# Lecture notes: a three-helix minibinder on a DUF3060 domain

The target is a DUF3060 domain-containing protein from *Tsukamurella*.

Target sequence: MRTRALIALTTATLAAGSLAVAPVASAEVTIVGSDTTRTLSCNNDDLVVAGSDNALVLTSNCKRVRISGSDNTITLRDAGRLEIVGSGNAVTLGATPAVEISGSDNSIRCASGGKAKVRTAGIGNAISC

Starting binder: NKKSKSSKNYSAKERRRMIMEIAQYLIMNGMPEEAGQLAQAAFKMGISPDEVADIAEEMVENR

The two are predicted to dock like this:
Amino acid sequence: MRTRALIALTTATLAAGSLAVAPVASAEVTIVGSDTTRTLSCNNDDLVVAGSDNALVLTSNCKRVRISGSDNTITLRDAGRLEIVGSGNAVTLGATPAVEISGSDNSIRCASGGKAKVRTAGIGNAISC
Amino acid sequence: NKKSKSSKNYSAKERRRMIMEIAQYLIMNGMPEEAGQLAQAAFKMGISPDEVADIAEEMVENR
Repeated sequence: MRTRALIALTTATLAAGSLAVAPVASAEVTIVGSDTTRTLSCNNDDLVVAGSDNALVLTSNCKRVRISGSDNTITLRDAGRLEIVGSGNAVTLGATPAVEISGSDNSIRCASGGKAKVRTAGIGNAISC
Repeated sequence: NKKSKSSKNYSAKERRRMIMEIAQYLIMNGMPEEAGQLAQAAFKMGISPDEVADIAEEMVENR
């Protein structure tokens, strides 16, 4: 009797408590706007920038940087991955192993380049990584 | 000598690019918080990029 009752209570307790874990992907930092100037940390997580004419100085490395929009300017030390969709965006950083760009006139400059895996589509994009 | 070429007017886009490059210089010298503070002050207060560069050089020399 005890063994059966304990097993039933144990399984019900664990299922109720653990399975409601919220998605951890909300650790991502999102900047949405236009003509903003921000200094922030992505705390080694993802950064998403959506908008136009934003200028961002990142105080940490980022796991992934995604930029969607136009004329955004971002600087940071290192990123694990850099993705840009849009036009006229500029990123200056130390290093990244992966760059993906779709659009026109985007500029990526790495201080220690040469080894990044690069995928680019569009015209006028300049990548030195 | 290099600091004496600060008499130019820059377009808004050129100014932003220069300030962000100076911020990158501080970041790569291990001063990311200072990079952000200086860049934000420059944008907010209209400090010329040439003055921002001078300030950043002093920060690195005195760190």

Every structure and every verdict on binding in these notes is computed; none is measured at the bench.

## M20, I27 and the central strands

The first mutant carries M20S/E33V. In the starting design, binder M20, on helix 2, lies across target residues A55, L56, V57, T73, I74 and T75. Binder E33, on helix 3, rests against T59. If the binder is given M20S/E33V, it will likely bind the target far worse. The model no longer places the binder with any confidence. Serine is small and polar, so it probably cannot replace the nonpolar cover of methionine, though E33V may share the blame. The starting design remains the working design.

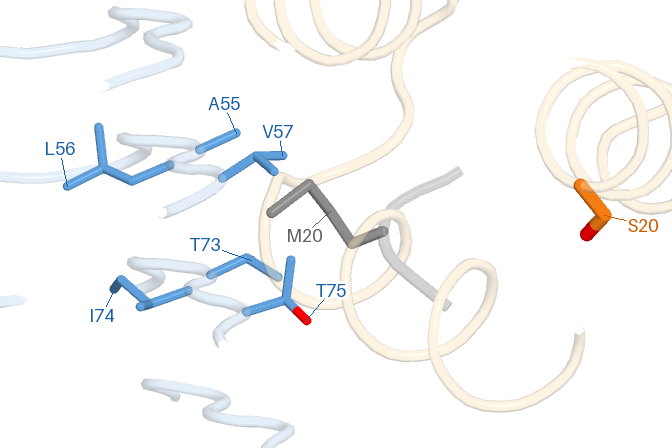
Close-up of M20S laid onto the earlier design's pose, with the old side chain gray, the new one orange and target residues A55, L56, V57, T73, I74 and T75 blue. Throughout, dashed lines are the polar contacts of just the one model drawn; the text goes by what most predictions agree on, which may be fewer bonds.

The next mutant is K2S/I27V. K2, on helix 1, has no steady contact with the target. I27, on helix 2, packs against T75, L76 and R77, and its backbone hydrogen-bonds to R77. With K2S/I27V, this binder is predicted to grip the target worse. V27 still covers L76 and R77, but its own contact with T75 and the backbone hydrogen bond are gone, while Q24 now packs on T75. The lost hydrogen bond is a plausible cause. Neither mutation is kept.

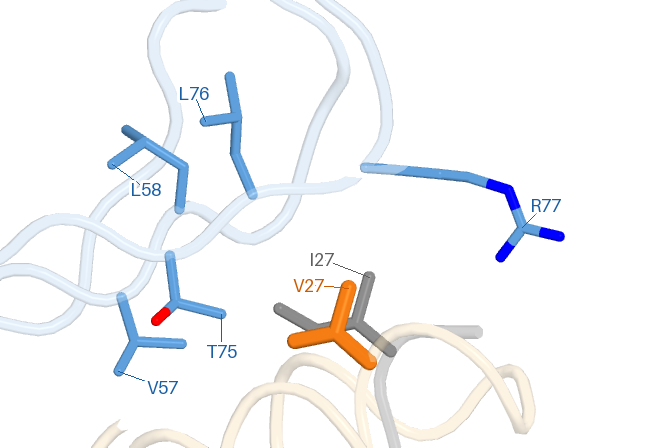
Close-up of I27V beside target residues V57, L58, T75, L76 and R77.

## From R109 across to T39

Now take E21K/A23K/G36V. On helix 2, E21 forms a salt bridge with target R109, and A23 only grazes V57 and T75. On helix 3, the backbone of G36 hydrogen-bonds to T39. Provided E21K/A23K/G36V is present, the binder's hold on the target is expected to loosen severely. No reliable placement emerges. E21K puts a positive charge where a negative one faced R109, so repulsion is a likely contributor, but the three mutations are not separated. The working design is unchanged.

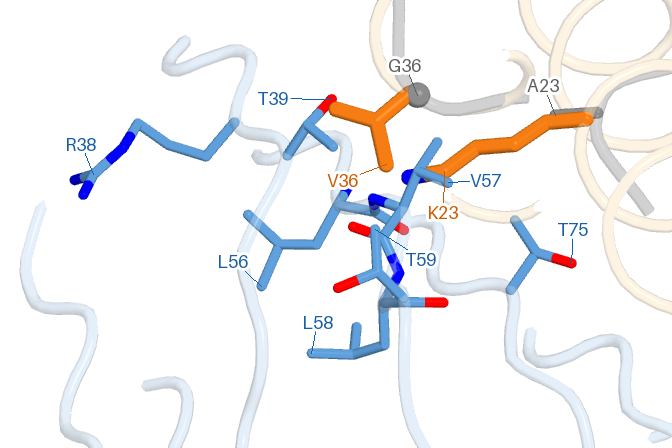
Close-up of G36V and A23K laid onto the earlier design's pose, near target residues R38, T39, L56, V57, L58, T59 and T75.

The following mutant combines I27Y/P32A/A35P. I27 has the contacts already described, P32 at the start of helix 3 sits against T59, and A35 makes only slight contact with V57. Computed I27Y/P32A/A35P versus the working design: strongly negative for predicted binding. Again the model cannot settle on a pose. Tyrosine is much bulkier than isoleucine and carries a polar hydroxyl, which may suit the L76 region poorly; the other two changes could matter just as much. All three are dropped.

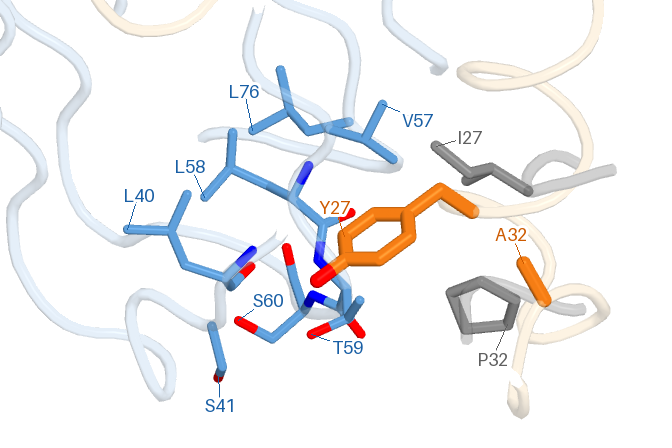
Close-up of I27Y and P32A laid onto the earlier design's pose, near target residues L40, S41, V57, L58, T59, S60 and L76.

## Q24 and its neighbours on helix 2

Here the mutations are Q24L/Y25I/I27V. Q24 hydrogen-bonds to T75 and, through its side chain, to the backbone of L76, while packing on T92 and L93. Y25 has no steady target contact, and I27 is as before. Assuming the binder acquires Q24L/Y25I/I27V, the complex with the target is predicted to be more stable.

L24 gives up the side-chain hydrogen bonds and packs on T75, T92 and L93. V27 covers L76 and R77 and, this time, keeps its backbone hydrogen bond to R77. The backbone of M20 gains one to T75, while that of G36 loses its bond to T39. Leucine's nonpolar surface probably suits L93, but the credit belongs to the set. All three mutations enter the working design.

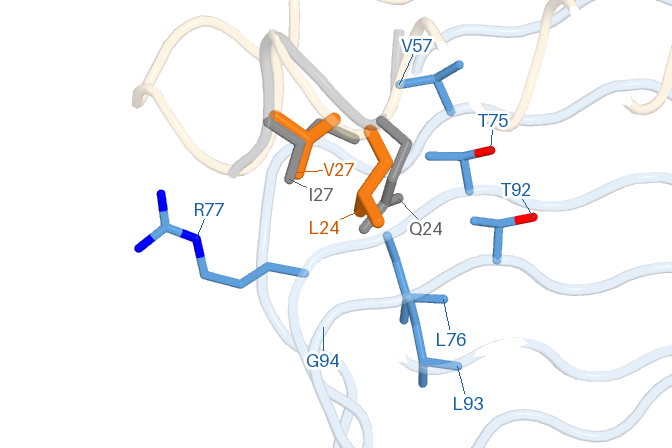
Close-up of Q24L and I27V beside target residues V57, T75, L76, R77, T92, L93 and G94.

## K13, the D71 loop and the binder's outer positions

The mutant K13Q/E33K changes two charged residues. K13, on helix 2, packs on target D71 and forms a salt bridge with it; E33 now makes only light contact with T39 and T59. Judged against the working design, the K13Q/E33K mutant's predicted hold on the target is far looser. Its pose cannot be trusted. Glutamine is uncharged, so it cannot form the salt bridge with D71, a likely part of the loss. The pair is discarded.

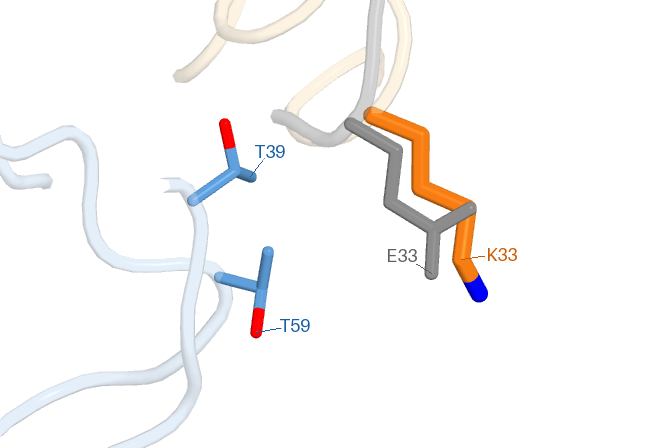
Close-up of E33K laid onto the earlier design's pose, near target residues T39 and T59.

S7D is a single mutation in a binder loop, where S7 has no steady contact with the target. If the binder is given S7D, it will likely bind the target about as well as before. D7 finds no steady contact either, which fits the flat result. The working design keeps S7.

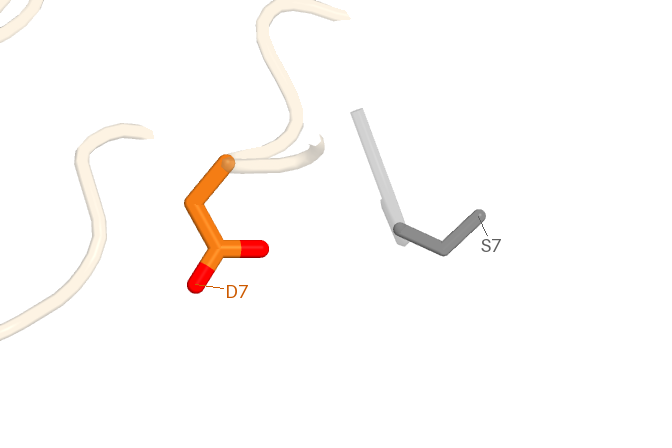
Close-up of S7D with the old binder laid onto the new pose; no target residue is close enough to be drawn.

K13T returns to the D71 contact, this time alone. K13 still packs on D71 and holds its salt bridge. With K13T, this binder is predicted to grip the target far worse. T13 has no steady target contact. Threonine is shorter and uncharged, so the loss of the salt bridge is the natural inference, and here no second mutation clouds it. K13 stays.

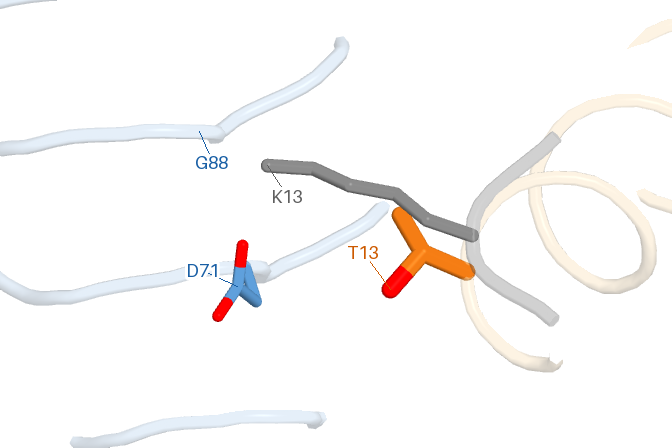
Close-up of K13T beside target residues D71 and G88.

The next mutant, K2S/A41Y, alters helix 1 and helix 3. Neither K2 nor A41 has a steady target contact. Provided K2S/A41Y is present, the binder's hold on the target is expected to tighten. Yet S2 and Y41 make no steady contact either, so the interface does not explain the gain, and the two effects cannot be told apart. Both mutations join the working design.

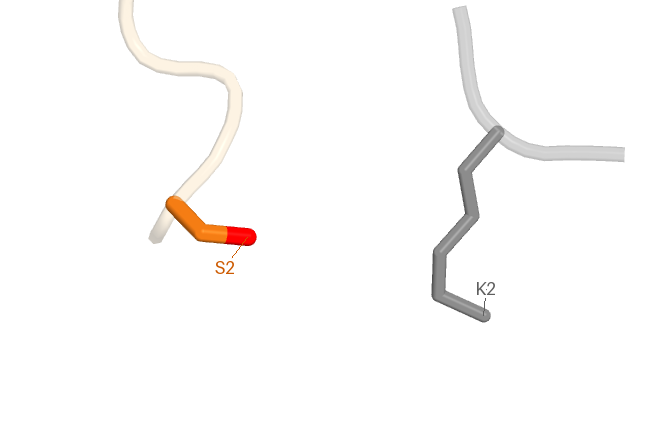
Close-up of K2S with the old binder laid onto the new pose; no target residue is close enough to be drawn.

K13R/E33M keeps a positive charge at position 13 and puts a nonpolar side chain at 33. Beforehand, K13 pairs with D71 and E33 packs on T59. Computed K13R/E33M versus the working design: strongly negative for predicted binding. R13 merely brushes D71 and G88, without the salt bridge, while M33 still packs on T59. Positive charge alone therefore seems insufficient at 13; arginine's different size and shape may not fit, though E33M is a second suspect. Neither is retained.

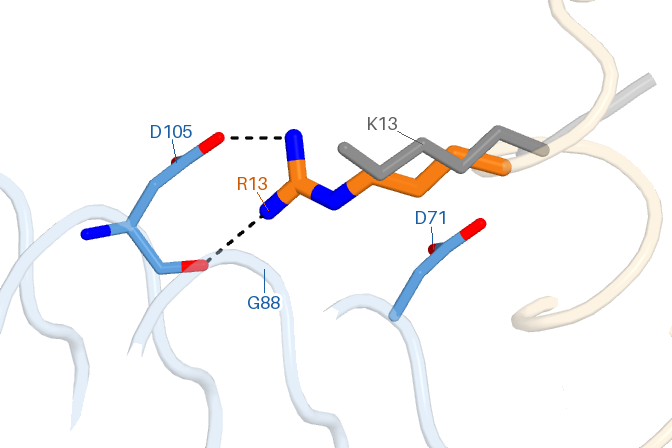
Close-up of K13R beside target residues D71, G88 and D105.

## The D53 end and the T39 contact

R16H/E33L touches both helices. In the working design, R16 on helix 2 packs on target D53, and its side chain hydrogen-bonds to the D53 backbone; E33 packs on T59. Assuming the binder acquires R16H/E33L, the complex with the target is predicted to be far less stable. No dependable pose results. Histidine is smaller and usually carries less positive charge than arginine, so it is probably a weaker partner for D53. E33L may also contribute. Both are set aside.

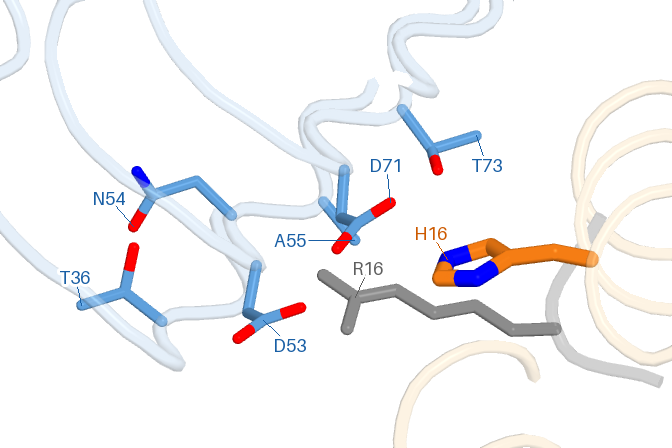
Close-up of R16H beside target residues T36, D53, N54, A55, D71 and T73.

G36N is tested alone. G36 now makes only faint contact with T39 and V57. Judged against the working design, the G36N mutant's predicted hold on the target is far looser.

On paper N36 gains a good deal: it packs on T39, its backbone hydrogen-bonds to T39, and its side chain hydrogen-bonds to both the backbone and the side chain of that residue. But the whole pose shifts. R17 picks up hydrogen bonds to T92 and to the backbones of V91 and S107, while M20 loses I74 and L24 loses T92 and L93. The new polar contacts probably do not repay the lost nonpolar ones. G36 remains.

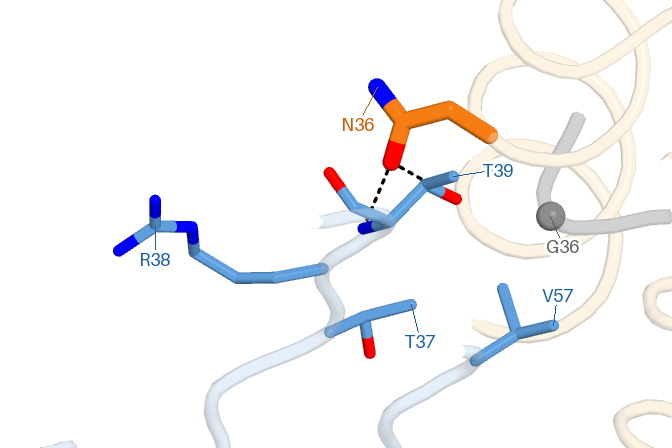
Close-up of G36N beside target residues T37, R38, T39 and V57.

## Helix 3 and the V57 strand

L24M/A35L/F43Y changes three positions near the strands. L24 packs on T75, T92 and L93; A35 just reaches V57; F43, on helix 3, packs on T37 and A55. If the binder is given L24M/A35L/F43Y, it will likely bind the target far worse. The model offers no confident placement. Leucine is much larger than alanine and may crowd the space near V57, but no single mutation can be blamed. The working design stands.

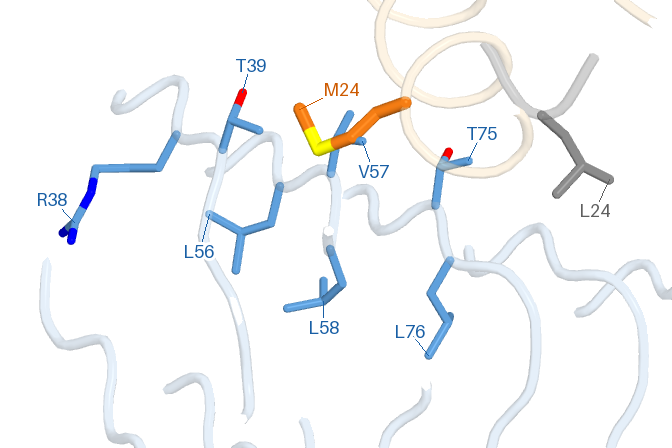
Close-up of L24M laid onto the earlier design's pose, near target residues R38, T39, L56, V57, L58, T75 and L76.

I47L swaps one nonpolar residue for another in a binder loop with no steady target contact. With I47L, this binder is predicted to grip the target about the same. L47 also lacks a steady contact, consistent with the result. I47 is kept.

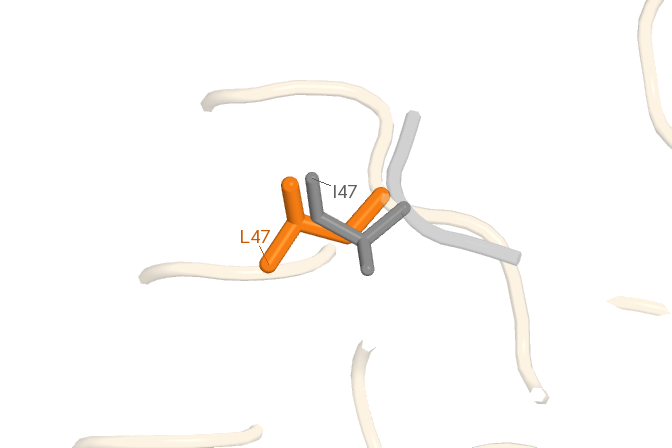
Close-up of I47L; no target residue is close enough to be drawn.

M20T/V27F revisits two helix 2 positions. M20 covers A55, L56, V57, T73 and I74, with a backbone hydrogen bond to T75; V27 packs on L76 and R77. Provided M20T/V27F is present, the binder's hold on the target is expected to loosen greatly. Its pose is unreliable. Threonine is smaller and more polar than methionine, so it likely leaves nonpolar surface uncovered, while bulky phenylalanine may fit badly at 27. Neither is adopted.

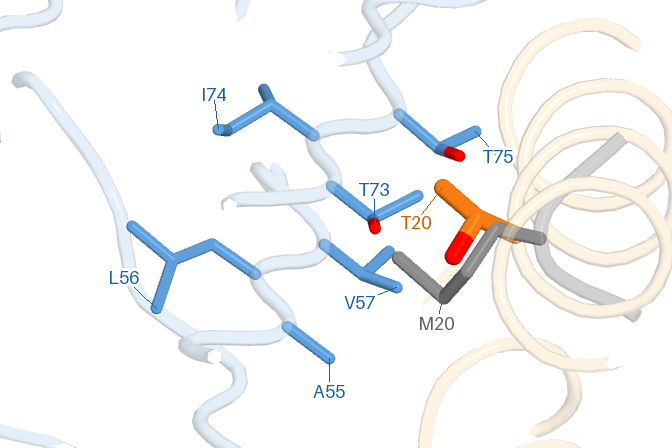
Close-up of M20T laid onto the earlier design's pose, near target residues A55, L56, V57, T73, I74 and T75.

A39V is a single mutation on helix 3, where A39 has no steady target contact. Computed A39V versus the working design: positive for predicted binding. V39 now packs on target V57. The larger nonpolar side chain probably adds contact with a nonpolar neighbour, and since nothing else changes, the gain belongs to A39V. It is carried forward.

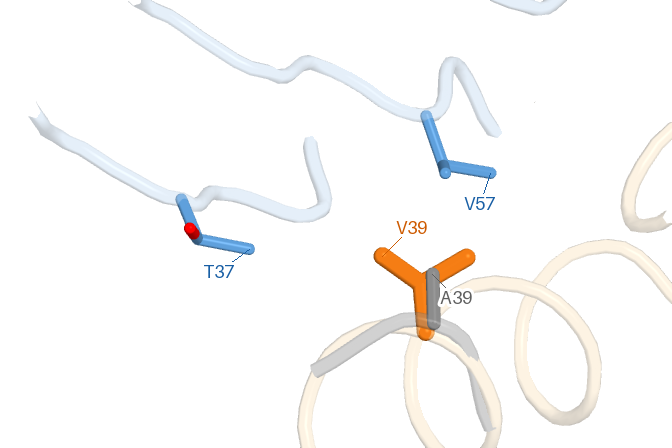
Close-up of A39V beside target residues T37 and V57.

## The finished interface

That mutant is the overall best. It carries K2S, Q24L, Y25I, I27V, A39V and A41Y, and is predicted to bind far better than the starting design.

Final binder: NSKSKSSKNYSAKERRRMIMEIALILVMNGMPEEAGQLVQYAFKMGISPDEVADIAEEMVENR

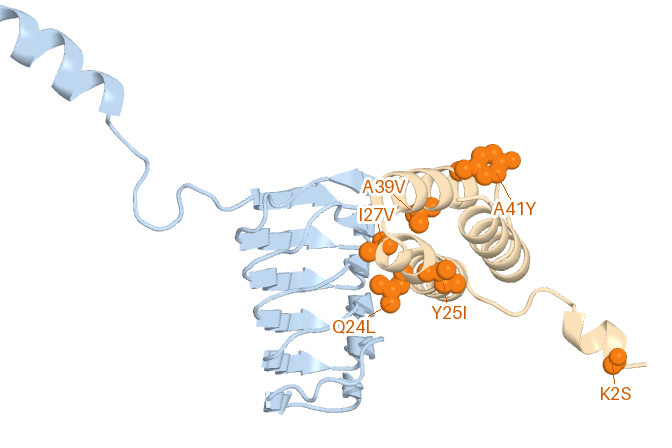
The whole final complex, with the target pale blue, the binder pale orange and the side chains that differ from the start shown as orange spheres.

## What this target wants from a binder

The predictions favor a nonpolar centre flanked by matched charges. At binder position 20, they favor methionine over the strands from A55 to V57 and T73 to I74; both smaller, polar substitutes came in poorly predicted mutants, though never alone. Leucine at 24 suits T75, T92 and L93 within a successful set. At 27, valine works in that set but not beside K2S alone, and the mutants with large aromatics there fare badly. Valine at 39, facing V57, has the clearest support among the gains.

Around this centre, lysine at 13 is favored opposite D71: threonine alone is costly, and the mutants with glutamine or arginine also fail. Arginine at 16 opposite D53 and glutamate at 21 opposite R109 look worth keeping, with the caution that their replacements were tested only in company. The same caution covers glutamate at 33, near T59, where valine, lysine, methionine and leucine all appear in losing mutants.

Glycine at 36 is best left alone, since asparagine by itself shifts the pose. The predictions therefore advise against trading nonpolar cover for new hydrogen bonds, reversing or removing paired charges, or adding bulk where the helices sit close to the strands. Positions without target contact are harder to read: S7D and I47L change little, while K2S/A41Y helps for reasons the contacts do not show.